Mutating a minibinder against a PqqD family protein

The starting design is a 66-residue, three-helix minibinder that rests its first and third helices against a PqqD family protein from Pseudomonadota. Every structure and binding outcome here is a computed prediction, and nothing has been measured.

Target sequence: MQYRPNEPDVVSEILDGEAVVIHLQSGTYYSLRDAALDVWQGLAAGWTADDIAACLADDAGVARESVAEPVADFVAQLVAEELVVPYATAGRDAARPFAPRGVFAAPQLQKFTDMQEMLLIDPIHEVTEAGWPIKNPKAE

Starting binder sequence: RLLEFIIALFIRIAERRGYPEDEIYEIIIEIEDRFEEFYQERRKGPSREDIVEFIRELLRKFFRRR

Here is the predicted structure of the unmutated complex.
Amino acid sequence: MQYRPNEPDVVSEILDGEAVVIHLQSGTYYSLRDAALDVWQGLAAGWTADDIAACLADDAGVARESVAEPVADFVAQLVAEELVVPYATAGRDAARPFAPRGVFAAPQLQKFTDMQEMLLIDPIHEVTEAGWPIKNPKAE
Amino acid sequence: RLLEFIIALFIRIAERRGYPEDEIYEIIIEIEDRFEEFYQERRKGPSREDIVEFIRELLRKFFRRR
């Protein structure tokens, strides 16, 4: 199964060793580093979770079996947060989308939700329910 | 509202990246100035695509190292 970033609702930028990922509908910020950054970049390039895991395992010199489940679990988290969606593609990028790290640790999805309350501070703005990410208006 | 969200977002990112408080205040001031200009340039208000690119440009401006 191929996935892609959930654009335009999800905005991201790669900033040094971090992907800053923002879901504009939910008002949620995510930080992806290390293996999480690699998986994000791989999915954006059309690589499958299995291809990404094989690449990460080879880079770190570890068994593919030890990497496959953590990567698949992380991709499932991305799907659950609506950061990626299933994608039928004509192909993937031939060039590897991330540099070798030499180590592998389970990718982590670091999530920050305190900005959601900022979107809920304006209690009566019709544009908000039509255009902007108010998924949980009951924060207060 | 959107401005408050962007400011909160950028404060959180800057804090995680270890920025001192005086630099964070400078970021906030510049976001406020750029946001005013961003809206004034768009008589019918910004589109979703305008907002996306505004956020991306700010991220690159403040958080991309050389």
């Amino acid at each position: 199964m191929q996935y892609r970033p959930n654009e335009p609702d999800v905005v991201s930028e790669i900033l040094d060793g971090e992907a800053v990922v923002i879901h504009l509908q939910s008002g949620t910020y995510y930080s992806l580093r290390d293996a999480a950054l690699d998986v994000w970049q791989g999915l954006a390039a059309g690589w499958t979770a299995d291809d990404i895991a094989a690449c990460l395992a080879d880079d770190a010199g570890v068994a593919r079996e030890s990497v496959a489940e953590p990567v698949a679990d992380f991709v499932a988290q991305l799907v659950a947060e609506e950061l990626v969606v299933p994608y039928a593609t004509a192909g993937r990028d031939a060039a590897r989308p991330f540099a070798p790290r030499g180590v592998f640790a389970a990718p982590q999805l670091q999530k920050f939700t305190d900005m959601q309350e900022m979107l809920l501070i304006d209690p009566i703005h019709e544009v908000t329910e039509a255009g902007w990410p108010i998924k949980n208006p009951k924060a207060e | 509202r959107l401005l408050e969200f962007i400011i909160a977002l950028f404060i959180r990112i800057a804090e995680r990246r270890g920025y001192p408080e005086d630099e964070i205040y400078e970021i906030i001031i510049e976001i406020e100035d750029r946001f005013e200009e961003f809206y004034q340039e768009r008589r019918k208000g910004p589109s979703r695509e305008d907002i996306v690119e505004f956020i991306r440009e700010l991220l690159r401006k403040f958080f991309r190292r050389r």

On binder helix 1, Phe5 and Leu9 lie against target Ile22 and Met115, while Arg12 pairs with target Asp114, and Arg16 and Arg17 with target Glu18. On binder helix 3, Arg56 and Arg60 pair with target Glu13, and Leu59 and Phe63 cover target Leu15. Each mutant is made from and compared with the parent, meaning the best binder so far.

What happens to predicted binding with Phe5→Leu + Ile51→Leu?

Result: It weakens. Binder Leu5 keeps target Gly27 and Leu119 but no longer reaches Ile22 or Met115. On helix 3, Leu51 picks up target Trp132, and the binder shifts. The new contact may not repay the loss of the broad aromatic ring.

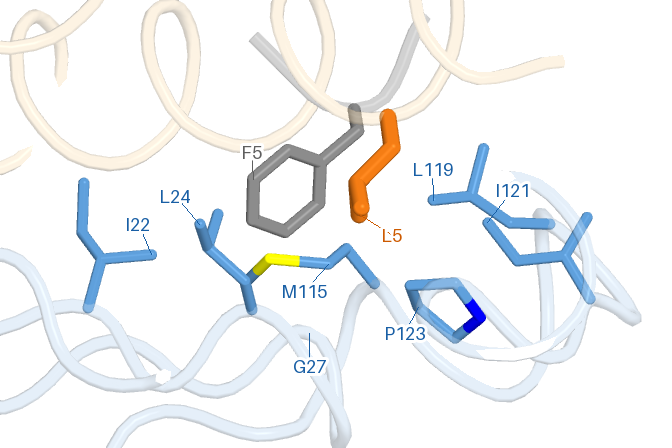
Phe5→Leu near target Ile22, Gly27, Met115 and Leu119, with the old side chain gray, the new one orange and target residues blue. Each close-up shows one of several predicted models, with close polar atoms joined by dashes; only those that persist from model to model count as bonds in the text.

Is Phe5→Tyr + Arg12→Leu + Ile13→Gly + Ile55→Thr expected to make the binder engage more strongly?

Result: No, far less strongly, and the model cannot place it reliably. In the parent, Arg12 and Ile13 both lean on target Tyr29. Removing a salt bridge, putting glycine in a helix and making positions 5 and 55 more polar could all contribute.

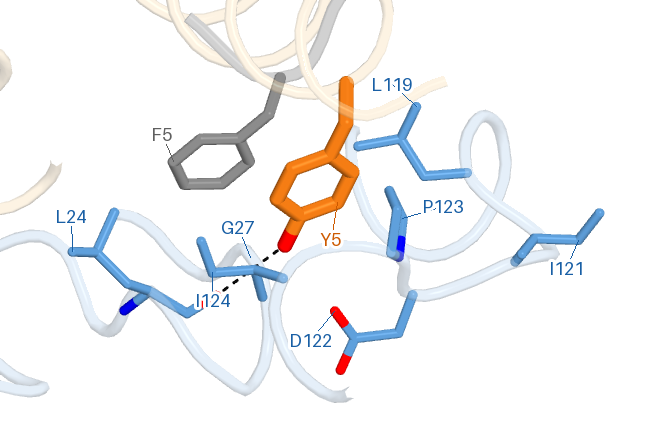
Phe5→Tyr near target Leu24, Gly27 and Leu119.

Is Gln40→Arg + Arg48→Ile a predicted gain, loss or wash?

Result: A gain, and this mutant becomes the parent. On helix 3, Ile48 gives up a salt bridge to target Asp9 but stays against target Pro8, which binder Val52 now also meets. Nonpolar side chains plausibly suit that proline ring. Position 40, on helix 2, makes no lasting contact either way.

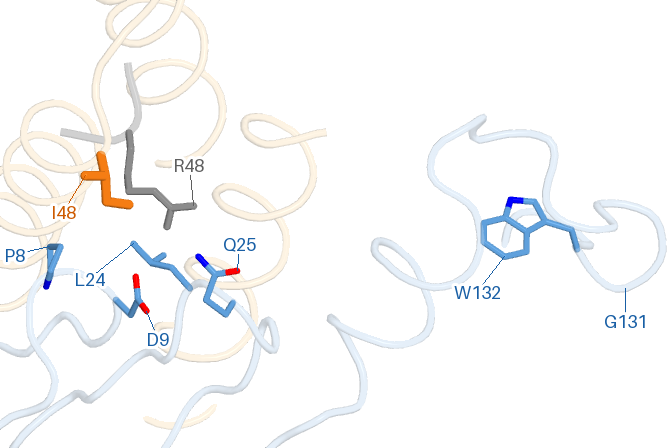
Arg48→Ile beside target Pro8 and Asp9.

How does Arg1→Val + Arg16→Ser + Arg17→Gln + Arg60→Met stack up against the parent on predicted binding?

Result: Far behind, with no dependable bound arrangement. The parent's Arg16 and Arg17 pair with target Glu18, and its Arg60 with target Glu13. Neutral replacements cannot form these salt bridges, which likely contributes.

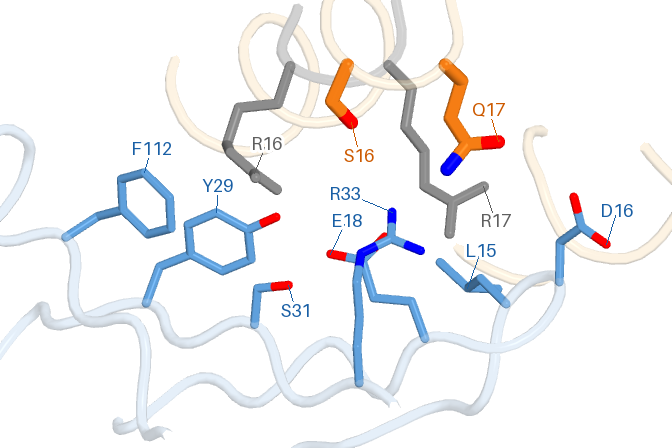
Arg16→Ser + Arg17→Gln near target Asp16, Glu18 and Tyr29.

Assume Glu4→Asp + Glu21→Met + Ile48→Met + Ile55→Ala is introduced. Is binding predicted to drop?

Result: Yes, sharply, and the binder's placement becomes uncertain. The parent's Glu4 touches target Leu119 and its Ile48 target Pro8, while its Ile55 only grazes the target and its Glu21 makes no lasting contact. These modest contacts do not explain so large a fall.

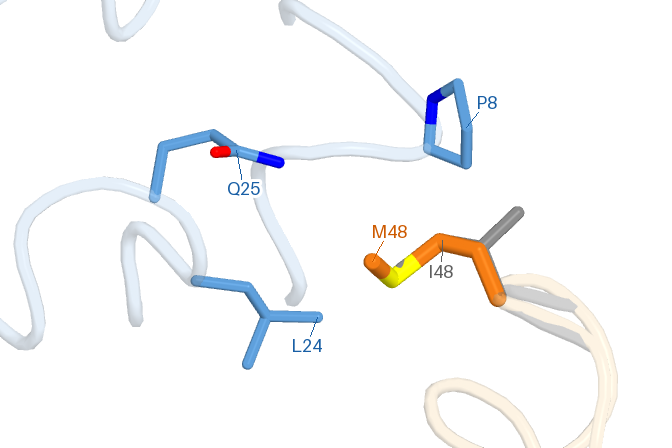
Ile48→Met, laid onto the parent's pose, near target Pro8, Leu24 and Gln25.

Does modelled binding get worse or better with Arg12→Leu + Leu59→Met?

Result: Much worse. Binder Leu12 leaves target Tyr29 and Phe112 and lies against Asp114, Met115 and Met118, without a salt bridge. Binder Met59 trades target Leu15 for Ile22, and binder Arg16 loses its hydrogen bond to target Tyr29. Leucine may be a poor neighbor for the aspartate, though its effect is not isolated.

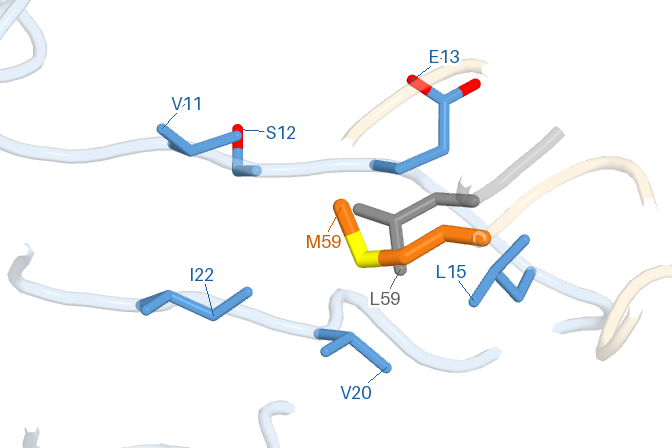
Leu59→Met among target Glu13, Leu15, Val20 and Ile22.

What happens to computed binding with Glu4→Val + Ala8→Ile + Arg12→Gln + Arg16→Asp?

Result: It gets far weaker. Helix 1 loses the salt bridges from positions 12 and 16, along with Arg16's hydrogen bonds to target Tyr29, Ser31 and Gln110. Binder Val4 lets go of target Leu119, while position 8 stays on target Met115. The lost polar network is a likely cause.

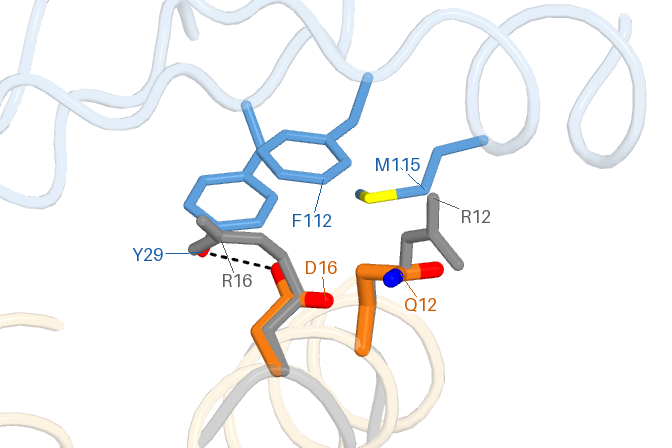
Arg16→Asp + Arg12→Gln near target Tyr29, Phe112 and Met115, with the parent laid onto the new pose.

Is Glu4→Leu + Arg12→His expected to strengthen the binder's hold?

Result: No, it is expected to loosen it. Binder Leu4 keeps target Leu119. Binder His12 hydrogen-bonds to target Tyr29 and stays on Phe112 but loses Asp114 and Met115. Elsewhere, binder Arg16 loses a hydrogen bond to target Gln110, and binder Arg64 gains one to the backbone of target Ile14. These mixed changes single out neither mutation.

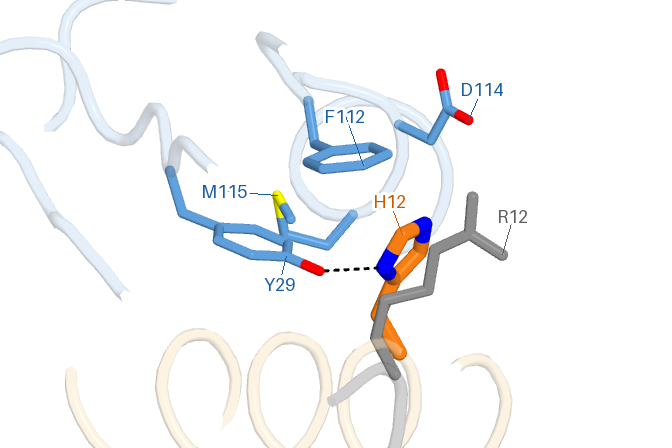
Arg12→His near target Tyr29, Phe112, Asp114 and Met115.

A quick check on Glu4→Asp + Phe5→Leu + Ala8→Glu + Arg16→Asp: predicted gain, loss or wash?

Result: A large loss. The binder shifts, its Asp4 leaves target Leu119, and its Leu5 retains only target Gly27. Binder Glu8 brings a charge against target Met115 and Met118, and binder Asp16 sits near target Glu18. Repulsion in place of a salt bridge probably compounds the poorer packing.

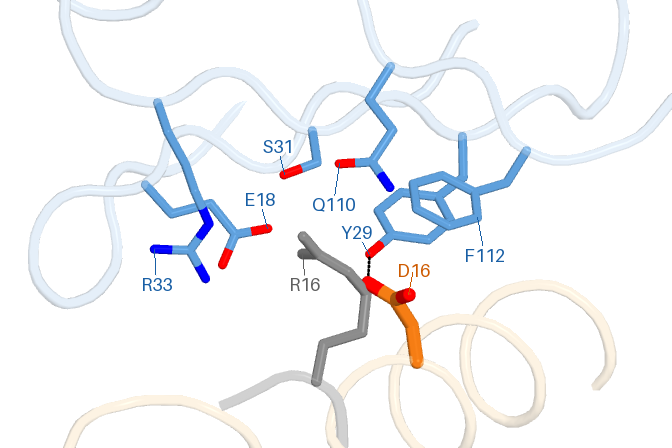
Arg16→Asp near target Glu18, Tyr29 and Phe112.

How does Arg1→Ser + Arg12→His compare with the parent on predicted binding?

Result: It comes out ahead and becomes the parent. Where Arg1 has no lasting contact, Ser1 forms a backbone-to-backbone hydrogen bond with target Met118, which binder Glu4 now touches too. This time His12 keeps target Tyr29, Phe112 and Met115 and hydrogen-bonds to Asp114. Histidine offers both a flat ring and a polar group, but its fit seems to depend on the accompanying mutation.

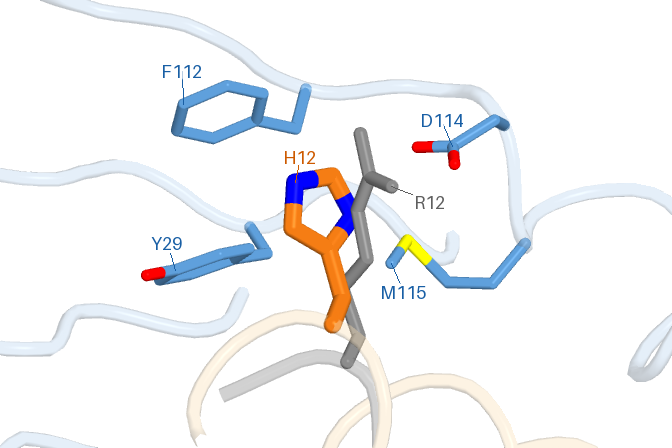
Arg12→His near target Tyr29, Phe112, Asp114 and Met115.

Suppose Phe5→Trp + Arg64→Lys is introduced. Is binding predicted to drop?

Result: Yes. Binder Trp5 adds target Leu24 and a hydrogen bond to the Gly27 backbone, but both it and binder Glu4 lose target Met118. In the binder's tail, Lys64 gives up a salt bridge to target Glu13. Either loss could outweigh what the larger ring adds.

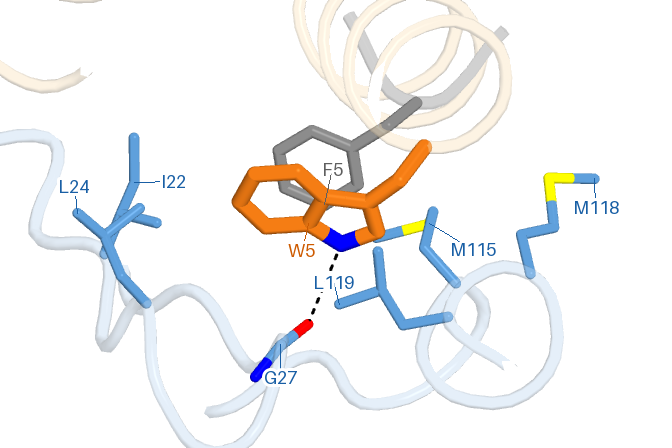
Phe5→Trp among target Leu24, Gly27, Met115 and Met118.

Does predicted binding get worse or better with Ser1→Met + Leu9→Phe?

Result: Much worse. Binder Met1 lacks the backbone bond to target Met118. Binder Phe9 keeps target Ile22 and Tyr29 and adds Gly27, Thr28 and Met115, yet the pose shifts. The bulkier ring may be pushing helix 1 out of position.

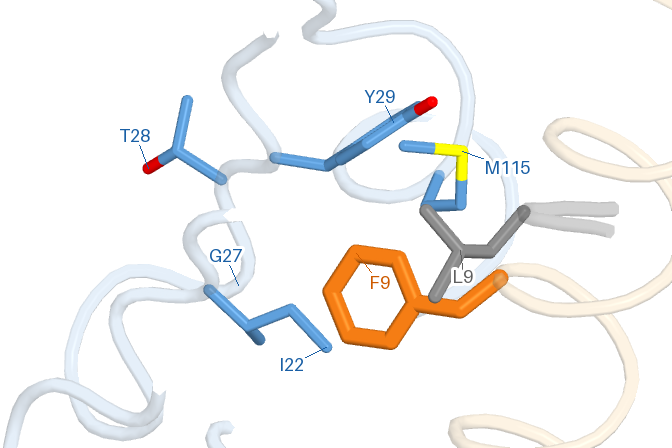
Leu9→Phe near target Ile22, Tyr29 and Met115.

What happens to modelled binding with Arg56→Tyr + Phe63→Met?

Result: It gets far weaker, and no trustworthy complex emerges. The parent's Arg56 lies along target Val11, hydrogen-bonds to the Ser12 backbone and pairs with Glu13, a combination that uncharged tyrosine cannot reproduce. Removing the binder's Phe63 ring from target Leu15 may also hurt.

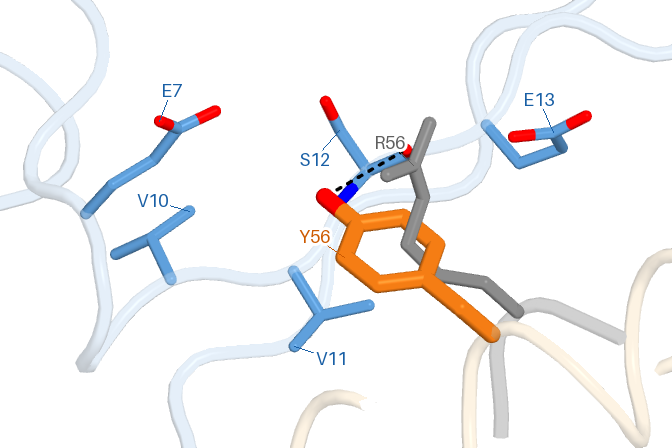
Arg56→Tyr beside target Val11, Ser12 and Glu13.

Is Ala8→Arg + Arg16→His + Ile48→Leu + Arg65→Lys predicted to engage the target more strongly?

Result: No, less strongly. Binder His16 merely brushes target Phe112, losing arginine's links to Glu18, Tyr29 and Ser31, probably for lack of reach and charge. Binder Arg8 finds target Leu119, and Lys65 keeps a backbone bond to target Asp16. Binder Leu48 stays on target Pro8, but binder Val52 leaves it.

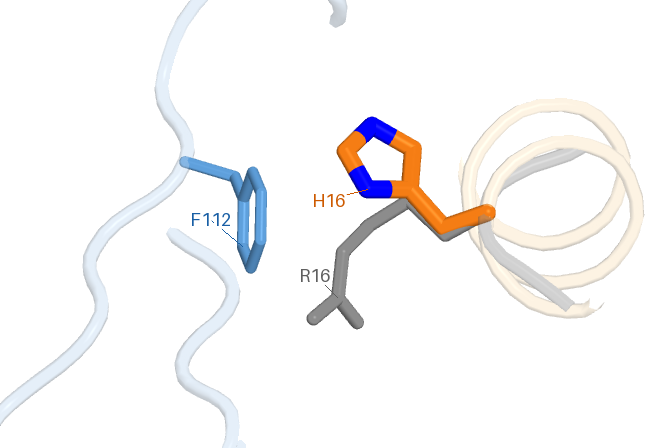
Arg16→His near target Phe112, with the parent laid onto the new pose.

Is Glu4→Leu + Lys44→Gly + Glu49→Ala + Arg65→Gly a computed gain, loss or wash?

Result: A gain, and it becomes the parent. Binder Leu4 keeps target Met118 and adds Ile121, nonpolar partners that should suit leucine. Binder Ser1 gains backbone bonds to target Leu119 and Ile121 and a hydrogen bond to Glu126. In the binder, Gly44 only skims the target, Ala49 makes no lasting contact, and Gly65 retains its backbone bond to target Asp16. Leu4 also appears in an earlier losing mutant, so its setting probably matters.

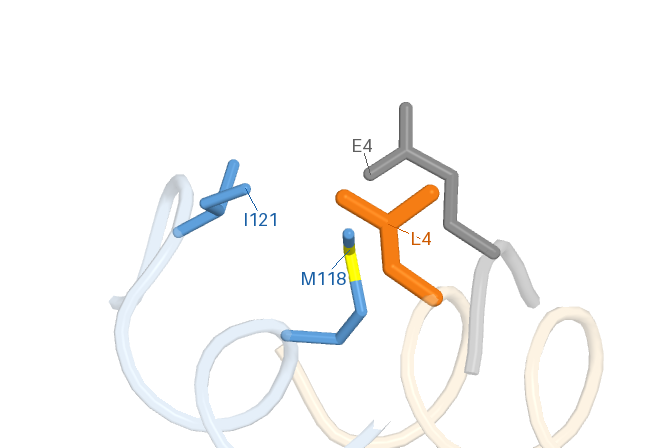
Glu4→Leu beside target Met118 and Ile121.

How does Arg56→Met + Arg64→Val stack up against the parent on predicted binding?

Result: Far behind. Binder Met56 still touches target Val11 but loses the Ser12 hydrogen bond and Glu13 salt bridge, and binder Leu59 slips off target Leu15. Position 64 is marginal before and after, so the missing polar contacts at 56 are the likelier cause.

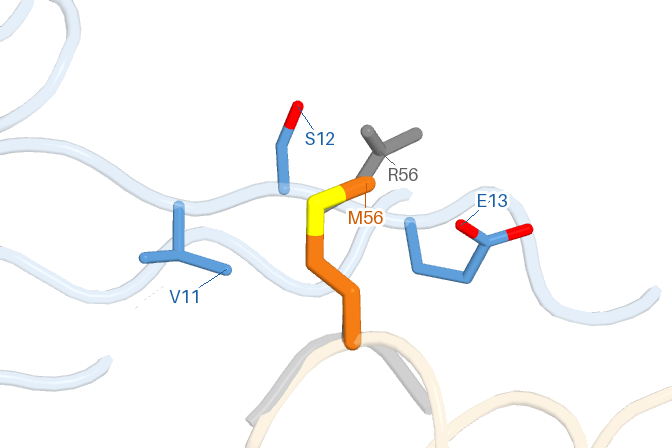
Arg56→Met beside target Val11, Ser12 and Glu13.

The best design overall carries Arg1→Ser + Glu4→Leu + Arg12→His + Gln40→Arg + Lys44→Gly + Arg48→Ile + Glu49→Ala + Arg65→Gly. It is predicted to bind far better than the start, with a confidently modelled interface.

Final binder sequence: SLLLFIIALFIHIAERRGYPEDEIYEIIIEIEDRFEEFYRERRGGPSIADIVEFIRELLRKFFRGR

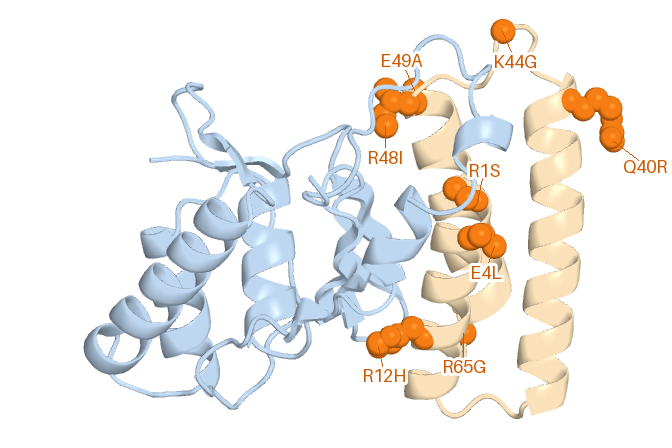
The final complex, with the target pale blue, the binder pale orange and side chains that differ from the start as orange spheres.

Every mutant combines mutations, so preferences at single positions are inferences. On binder helix 1, the predictions favor Phe5 and Leu9 against the nonpolar patch around target Ile22 and Met115, and a residue at 12 that can both lie on target Tyr29 and bond to Asp114. Histidine does this when accompanied by Ser1. With Leu4 added, the binder's amino end settles against target Met118, Ile121 and Glu126. On helix 3, they favor nonpolar Ile48 and Val52 at target Pro8, and Leu59 and Phe63 at target Leu15.

The predictions also favor keeping arginines at binder positions 16 and 17 for target Glu18, and at 56 and 60 for target Glu13, with the most consistent evidence at 16 and 56. They disfavor mutants that put shorter, neutral or acidic residues at these sites, place leucine or glutamine at 12, replace Phe5, or enlarge Leu9.